Interviewer: What surface does this minibinder cover on its target, a TIGR02444 family protein from a Geminicoccaceae bacterium?

Designer: A mostly helical one, where a hydrophobic patch lies among acidic side chains and several arginines. The 68-residue binder meets it mainly with its third and fourth helices. All structures and outcomes here are computed, so they are plausible predictions that no measurement has confirmed.

Interviewer: The target sequence is: MTGHPSLWTFAIAFYGKPGVSDSLIALQDRLGADVDRLLFALWAGQAFGHELDGSDRRKAAELVEDWQAEVVAPLRAARRAILARSPLASRQRERIDALREELLEVEIRLEHVELDALEGLPAAWGEASSTGPAERHACAMRNLRSLLADLDVEPDGESEAAVGVISAALRRFP

The starting binder, our initial template, is: SRSREAIASLSPEERSFAESFLRDNGLSPDDPEAVRIIVRGVARFYRAQPDPRDAEILARFFVTRALR

A model of the two together, with the target as the first chain:
């Protein structure tokens, strides 16, 4: 029996590694990527050595894309619109900061729902391959690139740099 | 500055997190908004979590998200 972190545990630990959040946000903002599905793709390769085929990627999209687009993203946009320099914030800084943090907590809980749904998908996968860390890393990176290719948006140099940062960070991730 | 004083008044463990976070993210210890978010995140998680490893992971995740 081999242990691996849950998708949630992987996601919160990896997201906080240097350069990872900025890189994932760049892929989100420039290519329209769903960061939670990107984290799922990396985890599938790293934890299972599982390559996501077209059916796997379609099932993931159908499971969570409306939740992300219609619930999570609008809440994130509202939270990001609360700026410390807005006229309301200058007079009620502590109150506005607290409300912004409450919105972030809800946003994170909504993303946790998305990740928990995605974590159910491995039940349909066969026995994990007994592959080493380098092969799992390569698998994770192929999974990431397959999801990005599904977006049908031409990547640019900044998107490629973001993928490079993610690759390096994942290689160092236990 | 007020920001540097807030960092200096943290416990050694909390201060170590704050200083490394600022450095790793290219943020100034004189940036009042960044420091306010970091100090609140530290207070939120280092004082609530019994395991310091969990506290660091959760604080880093939350503060990273709050800055975006």
């Amino acid at each position: 029996m081999t242990g691996h972190p849950s998708l949630w545990t992987f996601a919160i630990a990896f997201y906080g590694k240097p350069g990872v959040s900025d890189s994932l946000i760049a892929l989100q903002d420039r290519l329209g990527a769903d960061v939670d599905r990107l984290l799922f793709a990396l985890w599938a390769g790293q934890a299972f050595g599982h390559e996501l085929d077209g059916s796997d990627r379609r099932k993931a999209a159908e499971l969570v894309e409306d939740w992300q687009a219609e619930v999570v993203a609008p809440l994130r946009a509202a939270r990001r619109a609360i700026l410390a320099r807005s006229p309301l914030a200058s007079r009620q800084r502590e109150r506005i900061d607290a409300l912004r943090e409450e919105l972030l907590e809800v946003e994170i809980r909504l993303e946790h729902v998305e990740l928990d749904a995605l974590e159910g998908l491995p039940a349909a996968w066969g026995e994990a391959s007994s592959t080493g860390p380098a092969e799992r890393h390569a698998c994770a990176m192929r999974n990431l690139r397959s999801l990005l290719a599904d977006l049908d948006v031409e990547p640019d140099g900044e998107s490629e740099a973001a993928v490079g940062v993610i690759s390096a960070a994942l290689r160092r991730f236990p | 500055s007020r920001s540097r004083e807030a960092i200096a008044s943290l416990s050694p463990e909390e201060r170590s997190f704050a200083e490394s976070f600022l450095r790793d993210n290219g943020l100034s210890p004189d940036d009042p908004e960044a420091v306010r978010i970091i100090v609140r995140g530290v207070a939120r998680f280092y004082r609530a979590q019994p395991d310091p490893r969990d506290a660091e992971i959760l604080a880093r995740f939350f503060v990273t998200r709050a800055l975006r």

Each variant is compared with the template, meaning the best design so far. What do the binder changes Arg36Asn and Arg65Gln do?

Designer: Predicted affinity falls. In helix 3, Asn36 gives up the salt bridge to target Asp97. In helix 4, Gln65 still rests against target Tyr15 and Leu104 and hydrogen-bonds to Tyr15, but loses the bridges to Glu107 and Glu111. Removing positive charge beside these acids probably hurts, though the changes cannot be judged separately.

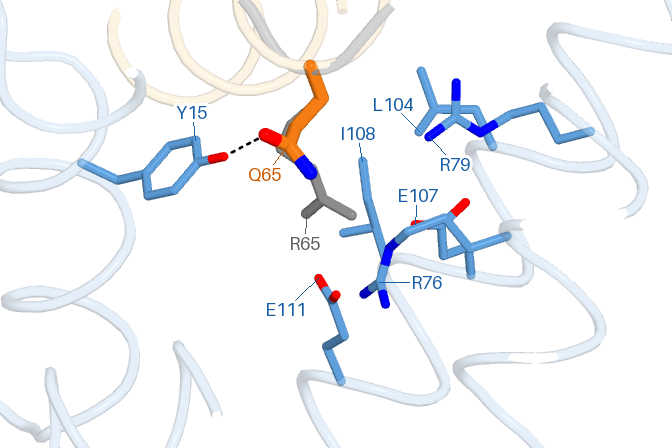
Arg65Gln near target Tyr15, Leu104, Glu107 and Glu111, with the old side chain gray, the new one orange and target residues blue. These views use one predicted model apiece and draw its polar contacts as dashes; the text follows the consensus of the predictions, so the two can differ.

Interviewer: What about Arg40Lys, in helix 3?

Designer: It scores above the start and becomes the template. Lysine lies against target Glu101 and pairs with its charge, just as arginine does, while binder Arg36 and Phe62 lose some packing. The contacts do not explain the gain.

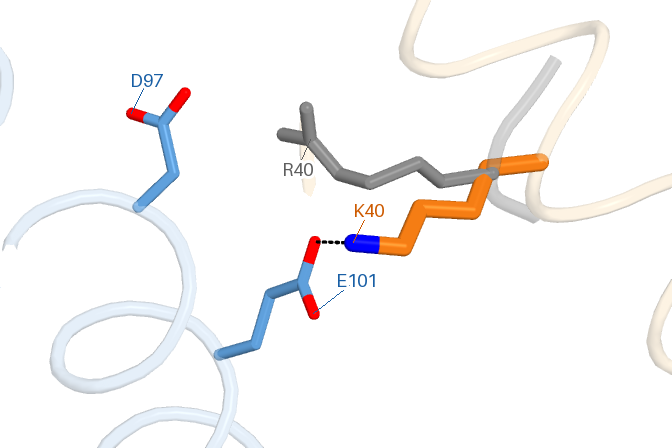
Arg40Lys beside target Asp97 and Glu101.

Interviewer: And Ala66Leu, in helix 4?

Designer: That scores below the template, so alanine stays. Alanine only grazes target Arg100 and Leu104, whereas leucine presses against Glu101 and Leu104 and has a backbone hydrogen bond to Arg100. Added contact does not guarantee a better design, and the cause of this loss is unclear.

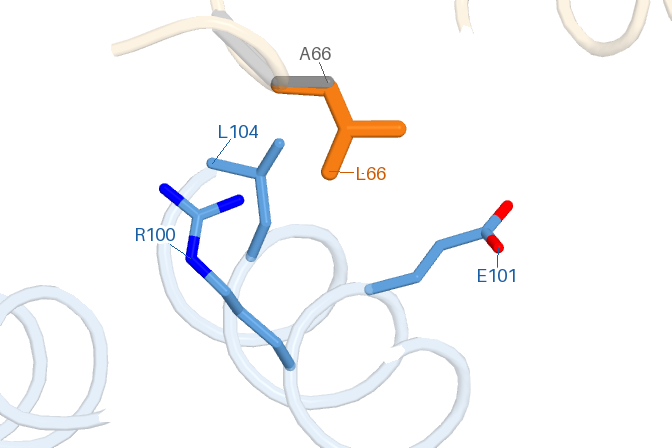
Ala66Leu with target Arg100, Glu101 and Leu104.

Interviewer: How does Glu33Asp fare?

Designer: Predicted affinity is essentially unchanged, and the template stands. This helix 3 glutamate only brushes target Arg100, and the shorter aspartate has no lasting contact, so there seems little to gain or lose.

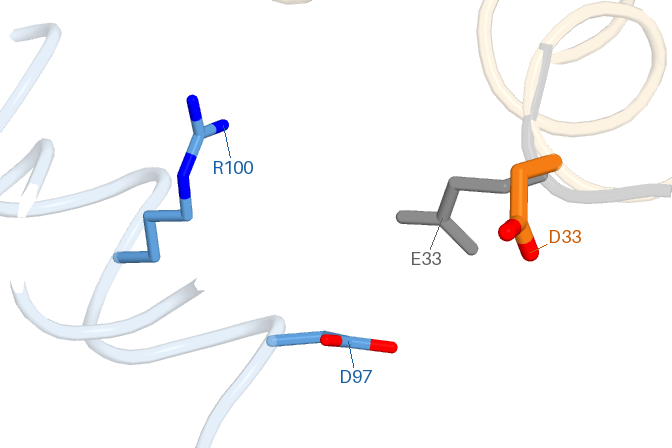
Glu33Asp near target Asp97 and Arg100.

Interviewer: What happens with Leu67Val?

Designer: Predicted affinity falls sharply, and leucine is kept. Neither residue, at the end of helix 4, touches the target consistently, so the interface contacts offer no explanation. Valine branches close to the backbone and suits helices less well, which may unsettle the binder's own structure.

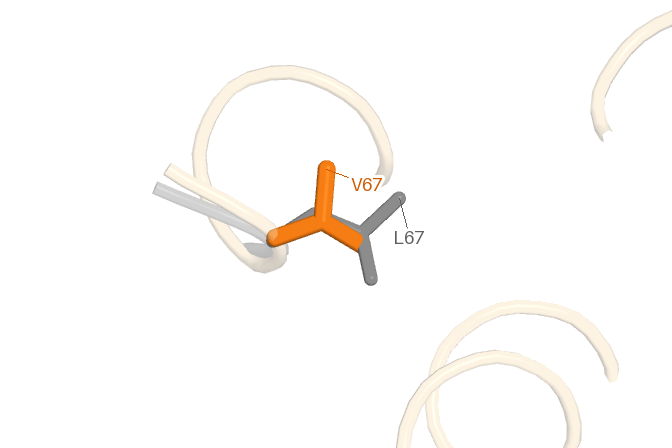
Leu67Val, with no target residue near enough to draw.

Interviewer: Suppose Arg60Thr, Phe62Pro and Arg65Val come together?

Designer: The variant scores far below the template and is dropped. In the template's helix 4, Arg60 covers target Gly16, Phe62 meets Ile108, and Arg65 lies across Tyr15, Leu104 and Ile108 while bridging to Glu107 and Glu111. The variant cannot be placed reliably, so its contacts are unknown. Proline may break the helix, but losing either arginine could matter too.

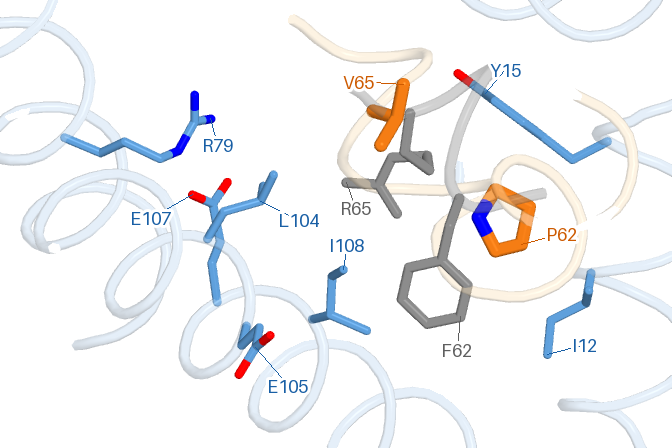
Arg65Val and Phe62Pro with target residues including Tyr15, Leu104, Glu107 and Ile108.

Interviewer: What of Arg36Asp with Arg44Lys, both in helix 3?

Designer: Predicted affinity falls, and neither is adopted. Lys44 preserves the salt bridge to target Glu105, but Asp36 loses the one to Asp97. Binder Lys40 also lets go of target Glu101, and Phe62 shifts from Ile108 to Glu101 and Leu104. I suspect the charge reversal beside an acidic surface, though it is not isolated.

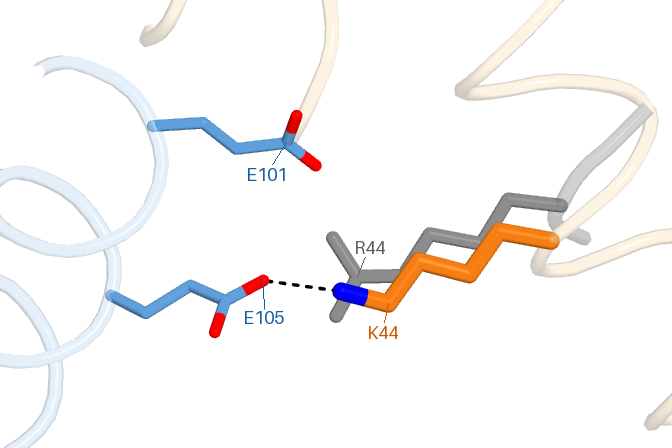
Arg44Lys beside target Glu101 and Glu105.

Interviewer: And Thr64Leu with Arg68Gln?

Designer: This pair scores above the template and is carried forward. In helix 4, Leu64 keeps threonine's contact with target Tyr15 and extends to Gly16. At the binder's tail, Gln68 trades a salt bridge with target Asp22 for hydrogen bonds to Tyr15 and Ser21, still touching Ile25. Leucine favors helices, and glutamine can both donate and accept hydrogen bonds, so either may help.

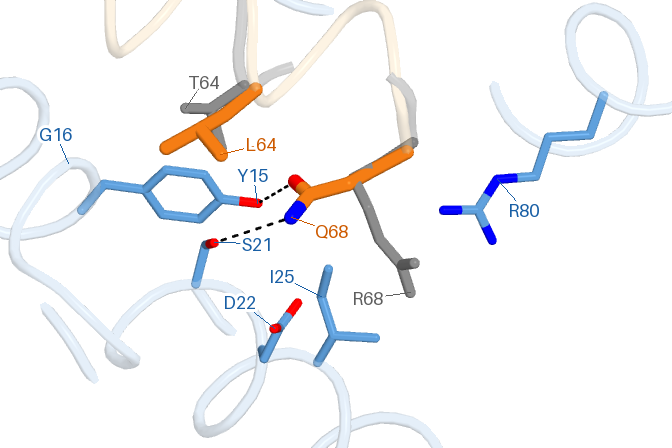
Arg68Gln and Thr64Leu among target Tyr15, Gly16, Ser21, Asp22 and Ile25.

Interviewer: How about Arg60Trp, Phe62Met and Leu64Gln?

Designer: There is a large fall in predicted affinity, so the template holds. The original residues contact target Gly16, Ile108 and Tyr15, while the variant has no trustworthy bound arrangement. Adding bulk, removing an aromatic ring and making a nonpolar position polar could each disturb how helix 4 sits.

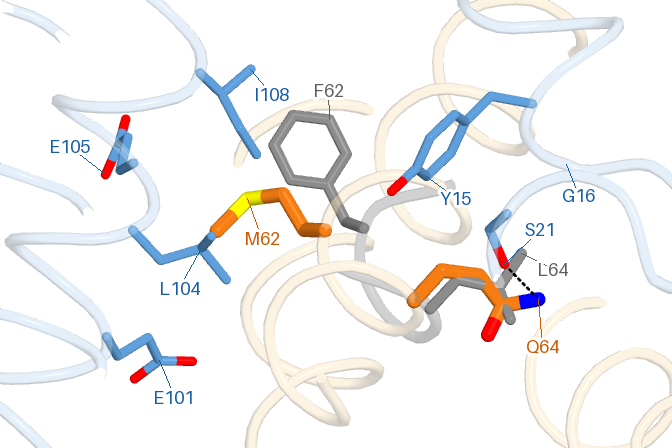
Leu64Gln and Phe62Met near target Tyr15, Gly16, Leu104 and Ile108.

Interviewer: What does Leu58Tyr do alone?

Designer: It scores far below the template and is set aside. This helix 4 leucine only skims target Ile12, yet with tyrosine the binder's placement becomes uncertain. Perhaps there is no room for a larger ring with a polar hydroxyl.

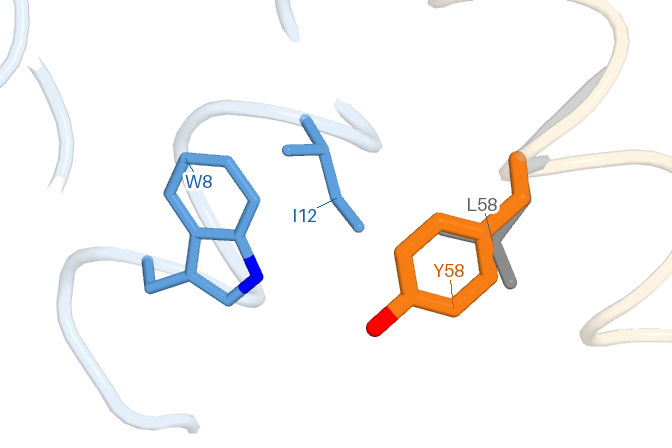
Leu58Tyr, laid onto the template's pose, beside target Trp8 and Ile12.

Interviewer: And Arg44Gln, Leu64Ile and Gln68Lys?

Designer: Together they score below the template, which is retained. Gln44 hardly reaches target Glu105, where arginine makes a salt bridge. Ile64 touches the same residues as leucine. Lys68 pairs with target Asp22 but gives up Tyr15, Ser21 and Ile25, and binder Lys40 and Phe62 lose packing too. The contacts suggest positions 44 and 68 as the likelier causes.

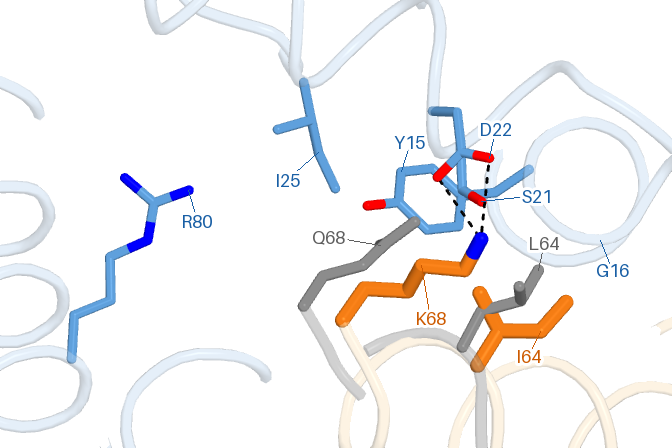
Gln68Lys and Leu64Ile with target Tyr15, Gly16, Ser21, Asp22 and Ile25.

Interviewer: What comes of Ile57Pro, Leu64Phe and Arg65Met?

Designer: Predicted affinity falls steeply, and none is kept. In the template, Ile57 sits on target Ile12 and Ala13, Leu64 on Tyr15 and Gly16, and Arg65 pairs with Glu107 and Glu111. No dependable complex emerges for the variant. Proline may distort helix 4, phenylalanine may crowd its neighbors, and methionine cannot form salt bridges.

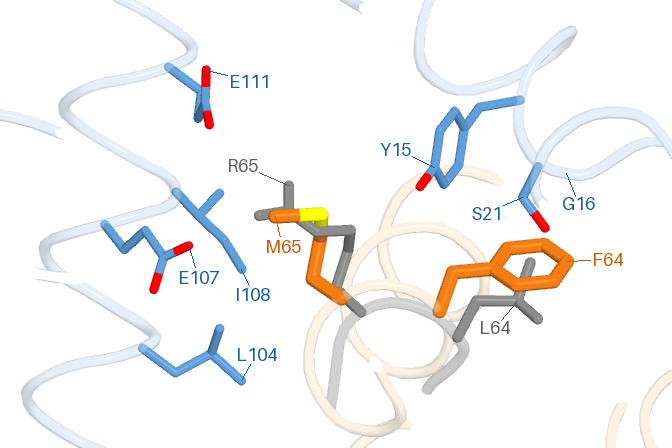
Arg65Met and Leu64Phe near target Tyr15, Gly16, Glu107 and Glu111.

Interviewer: How do Ile7Val, Lys40Arg and Phe45Val fare?

Designer: Predicted affinity rises, making this the template. Where Lys40 pairs only with target Glu101, Arg40 bridges to Glu94, Asp97 and Glu101. Binder Arg44 also gains Glu101 and Arg36 meets target Arg93, though Ile57 loses Ala13. Positions 7 and 45, in helices 1 and 3, have no stable target contact before or after. Since lysine beats arginine in the starting design, the valines may adjust the binder so that arginine's broad charged group reaches more acids, but that is an inference.

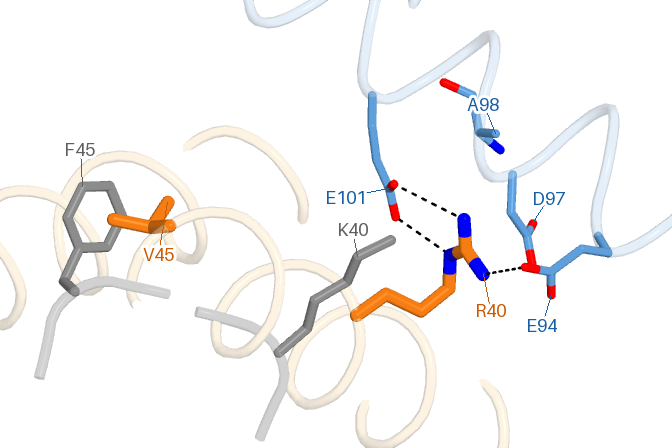
Lys40Arg and Phe45Val with target Glu94, Asp97, Ala98 and Glu101.

Interviewer: What about Arg40Glu with Phe61Leu?

Designer: It scores far below the template and is discarded. Glu40 loses arginine's salt bridges and puts negative charge against target Glu101. In helix 4, Leu61 still meets target Ile12, Tyr15 and Ile108, as phenylalanine does. Repulsion is a likely cause, though leucine may also fill that patch less fully.

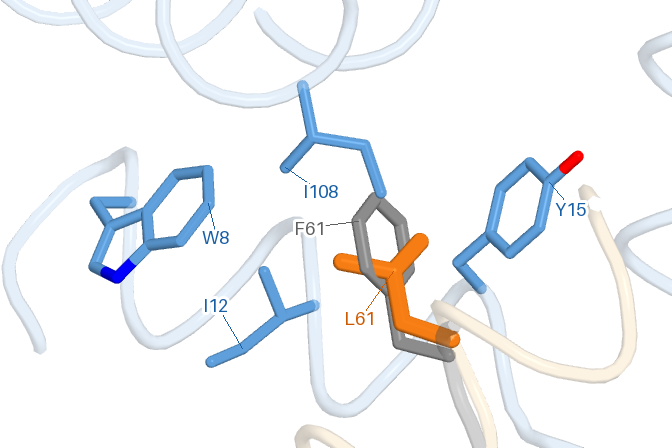
Phe61Leu among target Trp8, Ile12, Tyr15 and Ile108.

Interviewer: And Asn25His, Arg60Asn and Ala66Leu?

Designer: The variant scores about level with the template, which stays. In helix 2, His25 comes into faint contact with target Gly16, Lys17 and Pro18. Asn60 keeps arginine's contact with Gly16 and hydrogen-bonds to its backbone. Leu66 again adds packing against target Glu101 and Leu104, while binder Arg65 loses Ile108. Ala66Leu alone is unfavorable in an earlier template, so its partners or the new background may offset it.

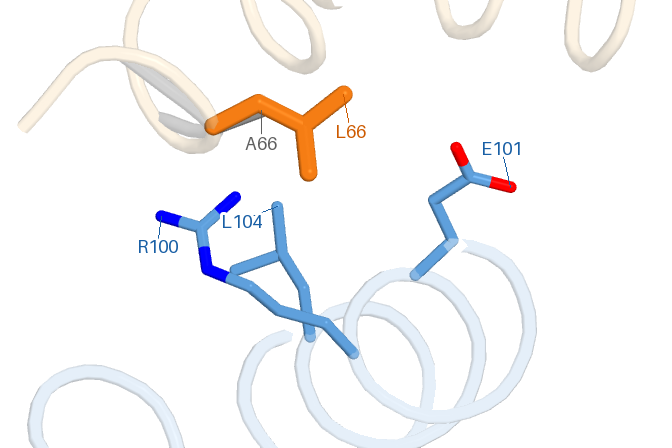
Ala66Leu beside target Arg100, Glu101 and Leu104.

Interviewer: Which design is best overall?

Designer: The one carrying Ile7Val, Phe45Val, Thr64Leu and Arg68Gln, with Arg40 restored. It scores far above the start, and its interface is predicted with confidence. Its sequence is: SRSREAVASLSPEERSFAESFLRDNGLSPDDPEAVRIIVRGVARVYRAQPDPRDAEILARFFVLRALQ

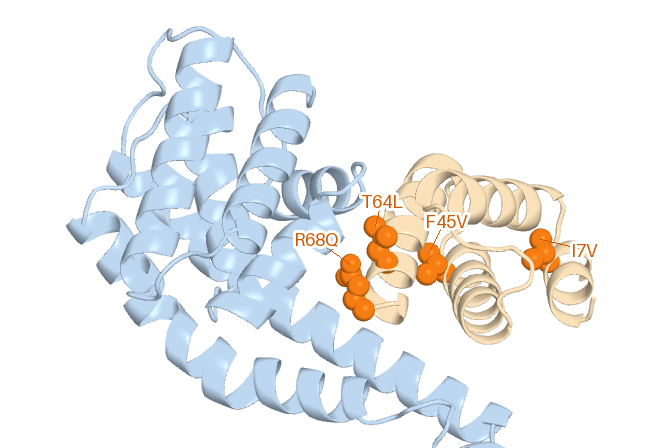
The whole final complex, with the target pale blue, the binder pale orange and side chains that differ from the start as orange spheres.

Interviewer: So what does this target want from a binder?

Designer: The predictions favor positive side chains at binder positions 36, 40 and 44, facing target Glu94, Asp97, Glu101 and Glu105. Whether lysine or arginine suits position 40 may depend on its surroundings.

On helix 4, they favor nonpolar Ile57, Leu58, Phe61, Phe62 and Leu64 over the target patch of Ile12, Tyr15, Leu104 and Ile108. Binder Arg65 serves both chemistries, laying its chain on that patch and offering its charge to Glu107 and Glu111. At the tail, a hydrogen-bonding Gln68 is favored in company with Leu64.

They disfavor variants that neutralize or reverse the charges facing those acids, or put proline in helix 4, although that evidence comes from combined changes. Tyrosine at 58 and valine at 67 are each very costly alone, so even residues with little or no target contact need care.